The target is a wax ester/triacylglycerol synthase domain-containing protein from Inhella sp., or possibly one domain of it.

Target sequence: MARHAMSSMDAAWLHMDGPAHPAVVNGLVLTAKPLDAEALGYVLRNRLLHFDRFRQRVVEPALGLGLPQWEDVEDIDLDDHLHLLALPHTPRSTAADRERALAHLVADIASQPLPRDRPLWQAHLIDRGRSGAAFMLRYHHCIGDGLAMMNVAGALFDPAAHSLRWGPPPPLAVAPAPAPVALGVGGVALPPPGGGAGERGMGGG

Starting antibody Fv: VH: EVQLVESGGGLVQPGGSLRLSCAASGFDIRYAFIHWVRQSPGKGLEWVARINPALGTTRYADSVKGRFTISADTSKNTAYLQMNSLRAEDTAIYYCSRTELGNRNPLDYWGQGTLVTVSS VL: DIQMTQSPILLSASVGDRVTITCRASQDINNYLAWYQQRTNGSPRLLIYSTSKLQSGVPSRFSGSRSGTDFTLTISSLQPEDIADYYCQQYKSYPLTFGAGTKVEIK

Modelled complex:
Amino acid sequence: MARHAMSSMDAAWLHMDGPAHPAVVNGLVLTAKPLDAEALGYVLRNRLLHFDRFRQRVVEPALGLGLPQWEDVEDIDLDDHLHLLALPHTPRSTAADRERALAHLVADIASQPLPRDRPLWQAHLIDRGRSGAAFMLRYHHCIGDGLAMMNVAGALFDPAAHSLRWGPPPPLAVAPAPAPVALGVGGVALPPPGGGAGERGMGGG
Amino acid sequence: EVQLVESGGGLVQPGGSLRLSCAASGFDIRYAFIHWVRQSPGKGLEWVARINPALGTTRYADSVKGRFTISADTSKNTAYLQMNSLRAEDTAIYYCSRTELGNRNPLDYWGQGTLVTVSS
Amino acid sequence: DIQMTQSPILLSASVGDRVTITCRASQDINNYLAWYQQRTNGSPRLLIYSTSKLQSGVPSRFSGSRSGTDFTLTISSLQPEDIADYYCQQYKSYPLTFGAGTKVEIK
Repeated sequence: MARHAMSSMDAAWLHMDGPAHPAVVNGLVLTAKPLDAEALGYVLRNRLLHFDRFRQRVVEPALGLGLPQWEDVEDIDLDDHLHLLALPHTPRSTAADRERALAHLVADIASQPLPRDRPLWQAHLIDRGRSGAAFMLRYHHCIGDGLAMMNVAGALFDPAAHSLRWGPPPPLAVAPAPAPVALGVGGVALPPPGGGAGERGMGGG
Repeated sequence: EVQLVESGGGLVQPGGSLRLSCAASGFDIRYAFIHWVRQSPGKGLEWVARINPALGTTRYADSVKGRFTISADTSKNTAYLQMNSLRAEDTAIYYCSRTELGNRNPLDYWGQGTLVTVSS
Repeated sequence: DIQMTQSPILLSASVGDRVTITCRASQDINNYLAWYQQRTNGSPRLLIYSTSKLQSGVPSRFSGSRSGTDFTLTISSLQPEDIADYYCQQYKSYPLTFGAGTKVEIK
């Protein structure tokens, strides 16, 4: 497996990660319509994995001697990276109840550390029923800064499409830096990394 | 309550085929990994295959790769194990089990098992 | 593949005894270890996951612990209904692998 030196800046981000200074960025996109999970998997594999850092894992040096390295991962298993969830509800759930349930679920996910034995990102597709979906992308800051991640967001989403069509697009050579994906309720890619340790409970009812 | 019910086991000659079914109730299989695990006197408990029904992605034990195919029909809430080119060493009780989605979860529910016998 | 070596193969004890079953992983599996119970003519049942966490509905006389790659299932006071086979299983990495089992019987 090929290994590449990690920059001192990226190593600083990696080693600052902790409860007081979380280095995991969480982005959330709400959609008006349900997203097809298989099509989303195709998009992640063919667009997100175009970027090297999403196909590389961090290898720490023995006994802390030297900087960490990026190691290429030959085959990314999307089962380790894309997780499907259903938003809990009851027949008596109000709109406020469903919004609170979504916020609680997102907070629980955001509080979890990313596994260090694989590339430092996760995606969650939350089924909101007739309200559509929520797509959450989590990544460690050592993968890239805000400007680099705008290029990734552009590659994942077609900024010209008002009806998001998930299907096999042509491979992207280099994605331009498009505008952030519009949220179904307004705003841009969200929020700062959550604090605290993660909890289980990501499997919806 | 969560339940898994296997069916389709039976007696088959070497080189033959069988299709096992795992009918799930009490949960939607799109939000779980579905596994097949077999148990035989010679090898004990042996993990066979896993499917993510929502993504269609699969994993197989080396002993069954190329011969067995795990699949799912989410509209029927059912997973399947197509077993081809059966050998005597495939004789076992086949259990369906699940894990929650996410990183590293245990096999939390098991079916009652279905017996597959491969004999001349 | 990660091998799980389980001992003893057979354990005979009296009602009320403290019983321990040991499982050794061939490499580090962190805390990703489960214990299953299988009664005669039954299917496996999850008892303990993440080394020491008790599954819902499992009696508190069952507990699990770890020292390095050595894992232990303890039954603090053996009951007649605990007659069964017990299996450890690692879920750190694929393929998922099981111990060979321990038969527990009342003498």

The site centres on a target strand running from L82 to A86. Around it lie A37, the acidic D77, D79 and D127, and a loop carrying P115, D117 and R118. Numbering runs sequentially along each chain, without an antibody numbering scheme.

All structures and effects described here are computed predictions for the interface, and none is measured. Each candidate is built on and compared with the baseline, the best design so far.

## Candidate 1: CDR-H1, CDR-H2 and CDR-L2

What follows from heavy-chain Y to W at position 31 and R to P at position 59, plus light-chain K to R at position 53? Y31 lies against target L84, L85 and A86 and hydrogen-bonds to D127. R59 forms a salt bridge with target D77, while K53 has no consistent contact.

Result: Predicted affinity falls sharply, and the antibody cannot be placed reliably. Proline removes the charge facing D77 and tryptophan may crowd the strand, but their effects cannot be separated.

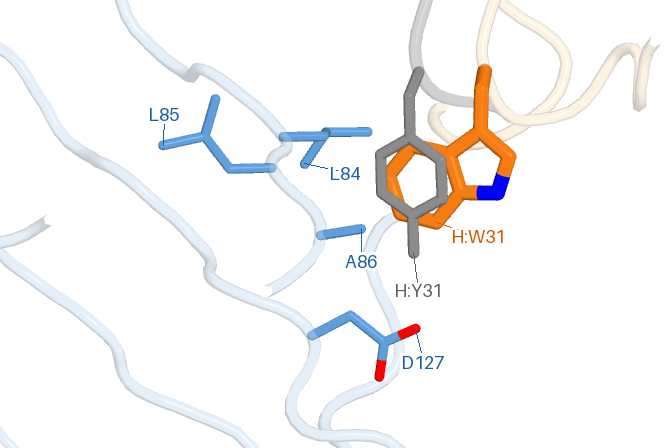
Heavy-chain Y to W at position 31, with the old side chain gray, the new one orange and target L84, L85, A86 and D127 blue. Throughout, dashed lines are the polar contacts of just the one model drawn; the description keeps to bonds found in a majority of the models.

## Candidate 2: CDR-H2

Heavy-chain A54 rests against target L84. What does A to G at position 54 do?

Result: The mutation is expected to enhance affinity and joins the baseline. G54 only grazes target A37, E38 and L84, but neighbouring heavy-chain L55 now reaches L84. Removing the methyl group may let this larger hydrophobic side chain settle in.

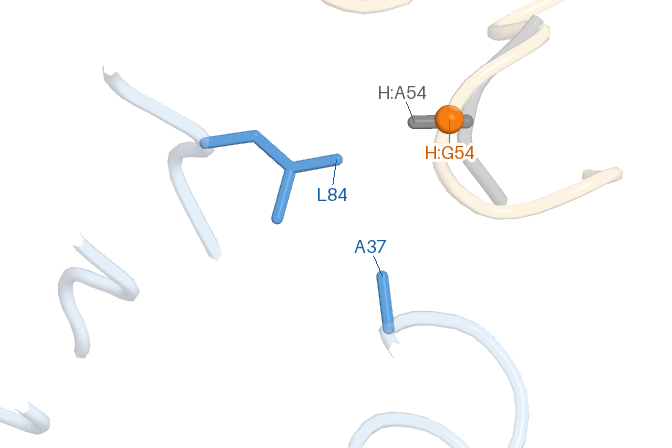
Heavy-chain A to G at position 54, beside target A37 and L84.

## Candidate 3: CDR-H3

Heavy-chain G102 brushes target H83. How does G to K at position 102 fare?

Result: It is predicted to be harmful. The lysine finds no lasting partner, and heavy-chain R50 loses a salt bridge that it makes with target D77 in the baseline. In this version of the loop, the long side chain seems to disturb the fit without compensation.

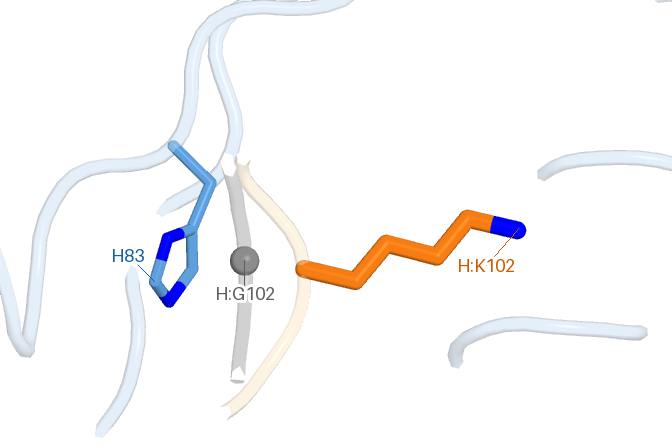
Heavy-chain G to K at position 102, near target H83.

## Candidate 4: CDR-L1

Light-chain N31 makes no regular contact with the target. What comes of N to S at position 31?

Result: Predicted affinity holds level, and the baseline stays. Serine also remains clear of the target, which probably explains why exchanging these small polar residues matters little.

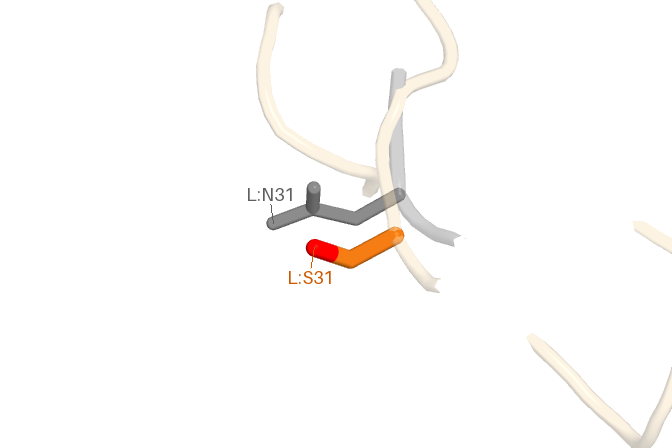
Light-chain N to S at position 31, with no target residue close enough to draw.

## Candidate 5: CDR-H2 and CDR-H3

What about heavy-chain R to E at position 59 with N to F at position 103? R59 pairs with target D77, and N103 lightly touches target P115 and Q122.

Result: The pair is expected to reduce affinity greatly, leaving no trustworthy binding arrangement. Glutamate would turn attraction to D77 into repulsion, although the bulky phenylalanine could also be responsible.

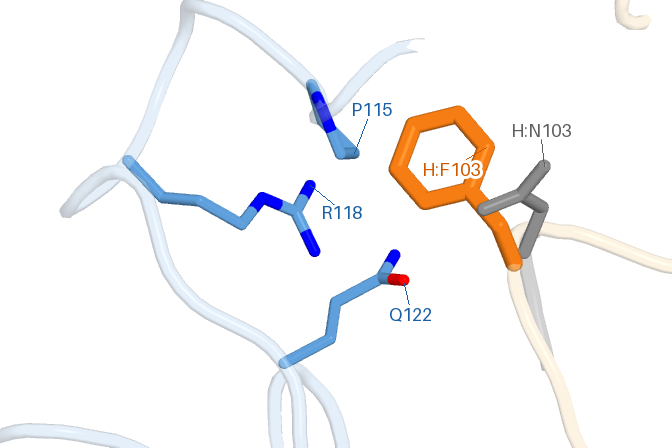
Heavy-chain N to F at position 103, with target P115, R118 and Q122.

## Candidate 6: CDR-H3

Heavy-chain L101 leans on target L84, and G102 skims H83. What happens with L to Q at position 101 and G to K at position 102?

Result: Predicted affinity rises greatly, and both mutations enter the baseline. Q101 fits against target H83 and L84, hydrogen-bonding to the L84 backbone and, through its own backbone, to H83. K102 meets target L85 and forms a salt bridge with D108. Heavy-chain N103 gains a hydrogen bond to target Q122, and Y31 closes against D127.

Glutamine is long enough to keep leucine's contact, and its amide can engage a strand's backbone. Since K102 alone was predicted to be harmful, the gain probably comes from Q101 or from the pairing.

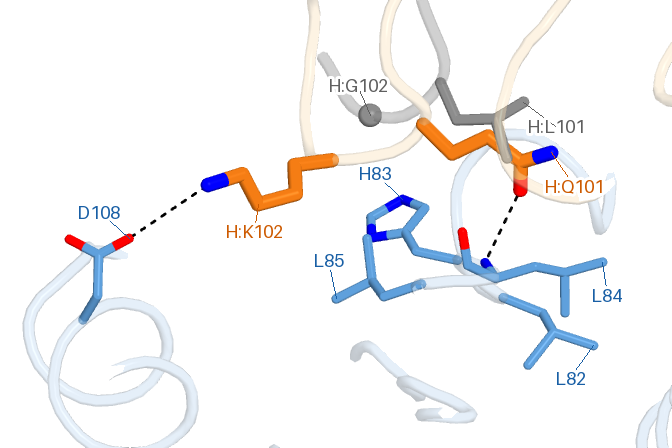
Heavy-chain L to Q at position 101 and G to K at position 102, with target L82 to L85 and D108.

## Candidate 7: three heavy-chain loops

How does the antibody respond to heavy-chain Y to H at position 31, R to E at position 59 and Q to R at position 101? Y31 covers target L84 to A86 and D127, R59 pairs with D77, and Q101 bonds to H83 and L84.

Result: This set is predicted to be very harmful, and the complex's geometry becomes uncertain. A smaller ring, a reversed charge and the loss of an amide each threaten a separate contact, so none can be singled out.

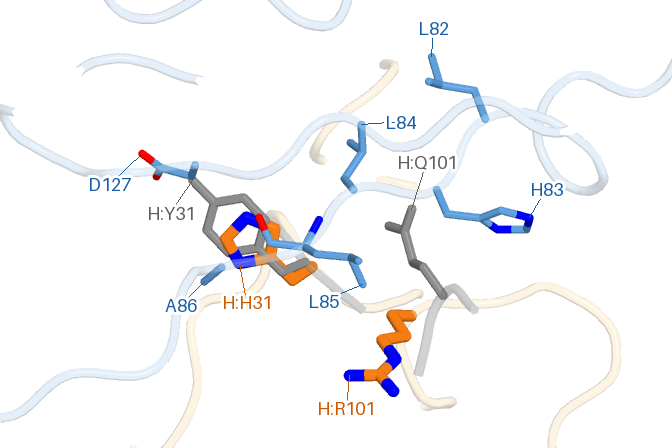
Heavy-chain Y to H at position 31 and Q to R at position 101, with target L82 to A86 and D127.

## Candidate 8: three heavy-chain loops

What is the effect of heavy-chain Y to F at position 31, R to K at position 50 and R to D at position 104? Y31 lies along the target strand and hydrogen-bonds to D127. R50 forms salt bridges with target D77 and D79. R104 pairs with target D117 but sits near the like-charged R118.

Result: Predicted affinity rises, and all three are carried forward. F31 keeps the ring contacts without the hydrogen bond, K50 pairs only with D79, and D104 has no stable partner. Heavy-chain N52 nestles against target D79 and N103 against P115, while K102 leaves L85. Relief of repulsion from R118 may contribute, but this candidate cannot establish that.

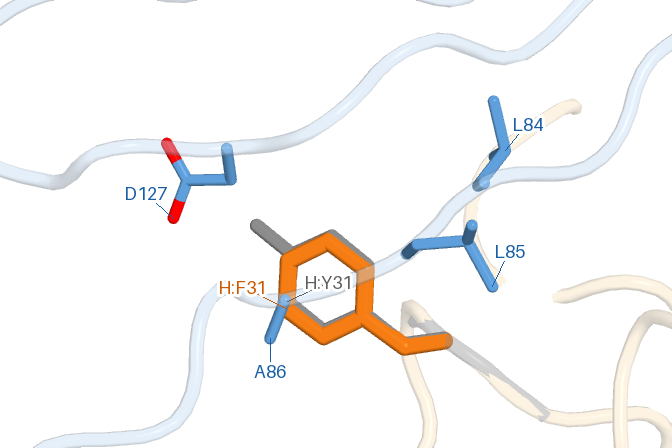
Heavy-chain Y to F at position 31, with target L84, L85, A86 and D127.

## Candidate 9: CDR-H2 and CDR-L3

Heavy-chain N52 and T57 both hydrogen-bond to target D79, while light-chain K92 grazes D117. What follows from heavy-chain N to D at position 52 and T to K at position 57, with light-chain K to N at position 92?

Result: Affinity is expected to drop steeply, and no dependable pose emerges. Aspartate would replace a hydrogen-bond donor with a negative charge beside D79, and lysine may be too long to substitute for threonine. Both explanations remain tentative.

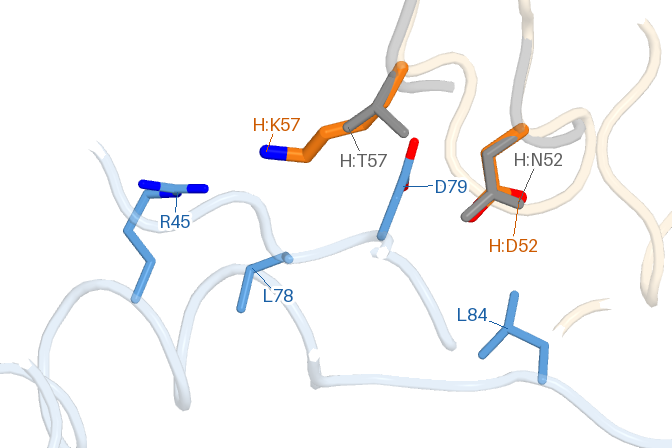
Heavy-chain N to D at position 52 and T to K at position 57, laid onto the earlier pose with target R45, L78, D79 and L84.

## Candidate 10: CDR-H2 and CDR-H3

What do heavy-chain G to L at position 54, R to Y at position 59 and E to Y at position 100 bring? G54 skims target A37, E38 and L84, R59 pairs with D77, and E100 has no consistent contact.

Result: Together they are expected to reduce affinity markedly. L54 contacts target A37 and L84, but heavy-chain L55 loses both, and Q101 slips off H83. Y59 trades the D77 salt bridge for a hydrogen bond, and Y100 only brushes A86. Leucine may displace its neighbour, consistent with the earlier preference for glycine, though the lost charge could matter too.

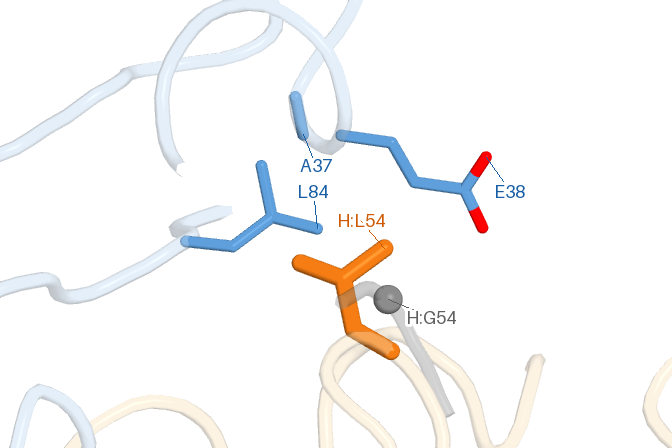
Heavy-chain G to L at position 54, with target A37, E38 and L84.

## Candidate 11: CDR-H1

Heavy-chain F31 sits against target L84, L85, A86 and D127. How does F to Y at position 31 compare?

Result: The reversal is predicted to be harmless but no better, so F31 stays. Tyrosine keeps those contacts and restores the D127 hydrogen bond, suggesting that the ring matters more than the hydroxyl. Candidate 8's gain therefore probably comes from heavy-chain position 50, position 104 or both.

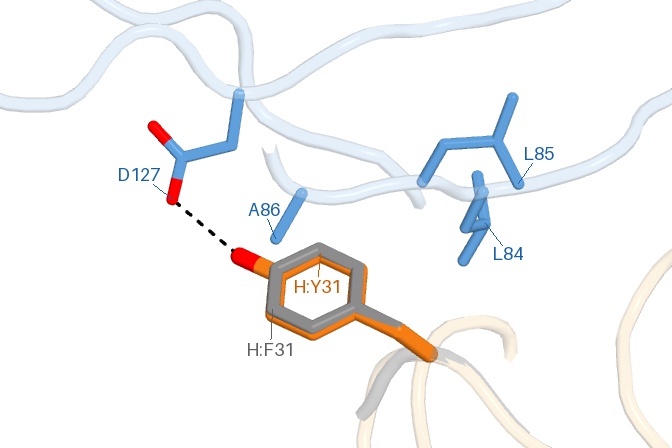
Heavy-chain F to Y at position 31, with target L84, L85, A86 and D127.

## Candidate 12: CDR-L1

Light-chain Y32 has no persistent target contact. What does Y to G at position 32 do?

Result: Predicted affinity hardly moves, and the baseline is kept. Glycine makes no contact either, so the ring appears to contribute little to this interface.

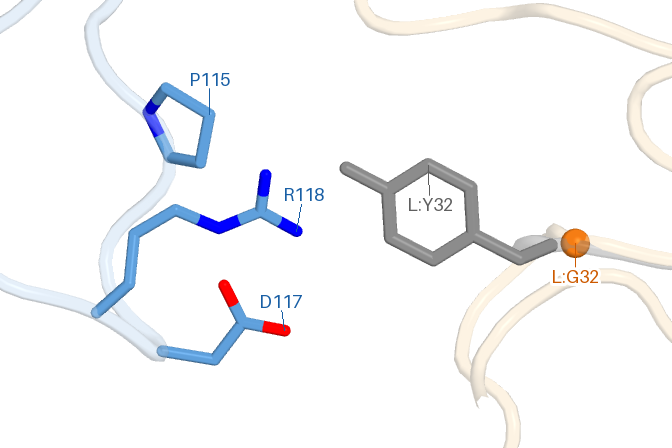
Light-chain Y to G at position 32, with target P115, D117 and R118.

## Candidate 13: CDR-H1

Heavy-chain R30 just reaches target L84. What comes of R to F at position 30?

Result: Expected affinity stays about the same, and R30 remains. Phenylalanine settles against target A37 and L84, a sensible hydrophobic match. The contacts do not explain why this brings no gain.

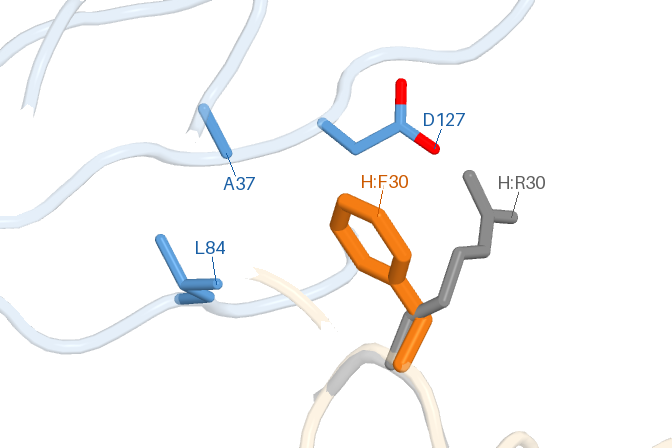
Heavy-chain R to F at position 30, with target A37, L84 and D127.

## Candidate 14: CDR-H1 and CDR-H3

How do heavy-chain F to Q at position 33, K to P at position 102 and N to G at position 103 fare? F33 presses against target D79, and K102 now only grazes H83. N103 touches target P115 and hydrogen-bonds to Q122.

Result: Predicted affinity falls a long way. Q33 scarcely reaches D79, G103 merely brushes D79 and H83, and P102 meets H83 as heavy-chain Q101 loses it. Heavy-chain D104 pairs with target R118 but approaches the like-charged D80. The loop seems to rearrange, though losing the ring at position 33 may also cost.

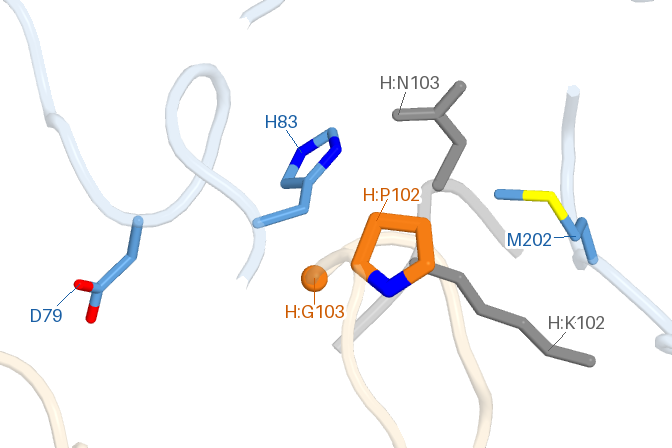
Heavy-chain K to P at position 102 and N to G at position 103, with the old binder laid onto the new pose near target D79, H83 and M202.

## Candidate 15: CDR-H2 and light-chain framework

What happens with heavy-chain N to H at position 52 and T to Q at position 57, plus light-chain Y to D at position 49? N52 and T57 hydrogen-bond to target D79, while Y49 has no regular contact.

Result: The combination is predicted to be strongly harmful. Q57 keeps a bond to D79, H52 turns to target L84, and D49 stays out of contact. Heavy-chain Q101 leaves target H83 and L84 for L85, and N103 moves to D79 and D80. The larger CDR-H2 residues may push the antibody out of register with the strand.

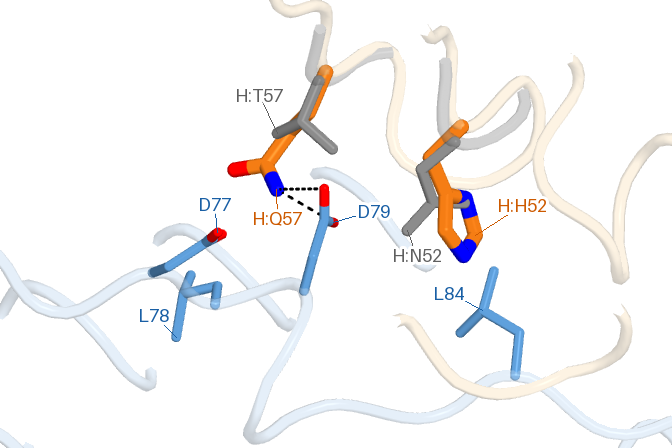
Heavy-chain N to H at position 52 and T to Q at position 57, with target D77, L78, D79 and L84.

## Candidate 16: CDR-H1, CDR-H3 and CDR-L3

Heavy-chain F31 covers the target strand, heavy-chain K102 skims H83, and light-chain K92 brushes D117. What about heavy-chain F to Y at position 31 and K to E at position 102, with light-chain K to S at position 92?

Result: These mutations are expected to reduce affinity. Y31 regains its D127 bond, and E102 touches target L85 and hydrogen-bonds to H83 and H124. However, S92 makes no contact and heavy-chain N103 loses target P115. Y31 alone was neutral, which points to the replaced lysines, perhaps because this acidic site favors positive charge.

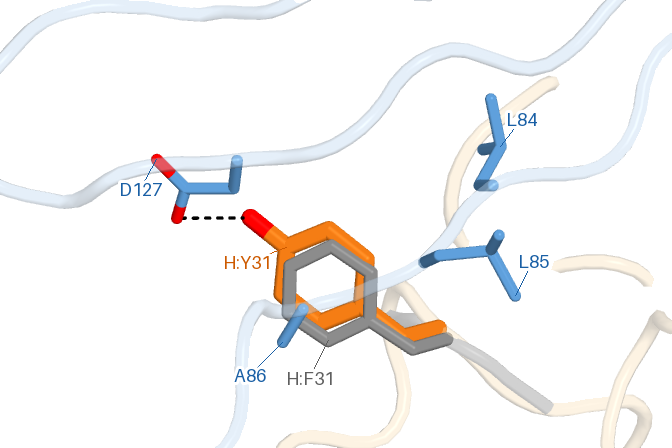
Heavy-chain F to Y at position 31, with target L84, L85, A86 and D127.

## Candidate 17: CDR-H3

Heavy-chain K102 makes only glancing contact with target H83. What does K to P at position 102 do by itself?

Result: Predicted affinity falls. Proline rests against H83, but heavy-chain Q101 loses that contact, and N103 abandons target P115 and Q122 for a hydrogen bond to D80. Proline's rigid backbone probably reshapes the loop at its neighbours' expense.

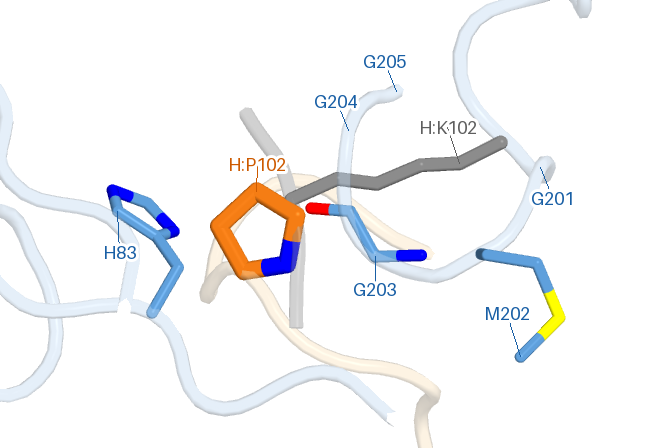
Heavy-chain K to P at position 102, with target H83 and G201 to G205.

## What the predictions favor

Candidate 8 is the best design overall, with a confidently modelled interface and far higher predicted affinity than the start. It carries heavy-chain F31, K50, G54, Q101, K102 and D104, with the light chain unchanged.

Final sequence: VH: EVQLVESGGGLVQPGGSLRLSCAASGFDIRFAFIHWVRQSPGKGLEWVAKINPGLGTTRYADSVKGRFTISADTSKNTAYLQMNSLRAEDTAIYYCSRTEQKNDNPLDYWGQGTLVTVSS VL: DIQMTQSPILLSASVGDRVTITCRASQDINNYLAWYQQRTNGSPRLLIYSTSKLQSGVPSRFSGSRSGTDFTLTISSLQPEDIADYYCQQYKSYPLTFGAGTKVEIK

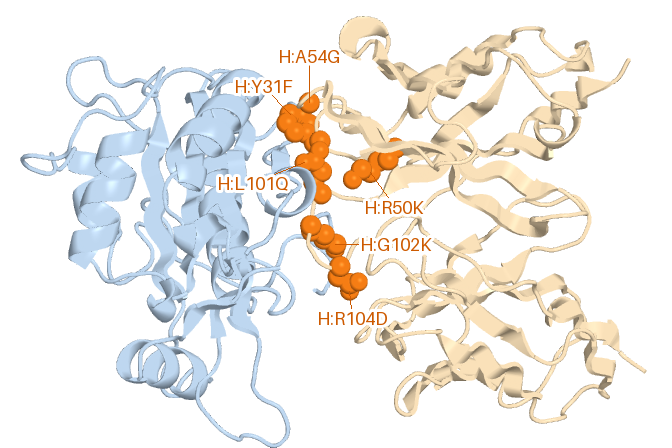
The final complex, with the target pale blue, the binder pale orange and side chains that differ from the start as orange spheres.

The heavy chain carries the interface. Along the target strand, the predictions favor F or Y at position 31, a leucine at 55 with glycine at 54 to leave it room, and a glutamine at 101 that bonds to the L84 backbone. K102 is favored only alongside Q101, and N103 reaches target P115 and Q122.

At the acidic patch, the favored design surrounds target D79 with heavy-chain F33, K50 and the compact hydrogen-bond donors N52 and T57, while R59 pairs with target D77. It also drops the arginine at heavy-chain 104, near target R118. Support for these choices comes from combined mutations, so their individual weights are uncertain.

The predictions argue against proline at heavy-chain 102 and, more tentatively, against negative charge facing D77 or D79 and extra bulk at heavy-chain 52, 54 or 57. Above all, they disfavor new contacts that come at the cost of those made by heavy-chain L55, Q101 and N103.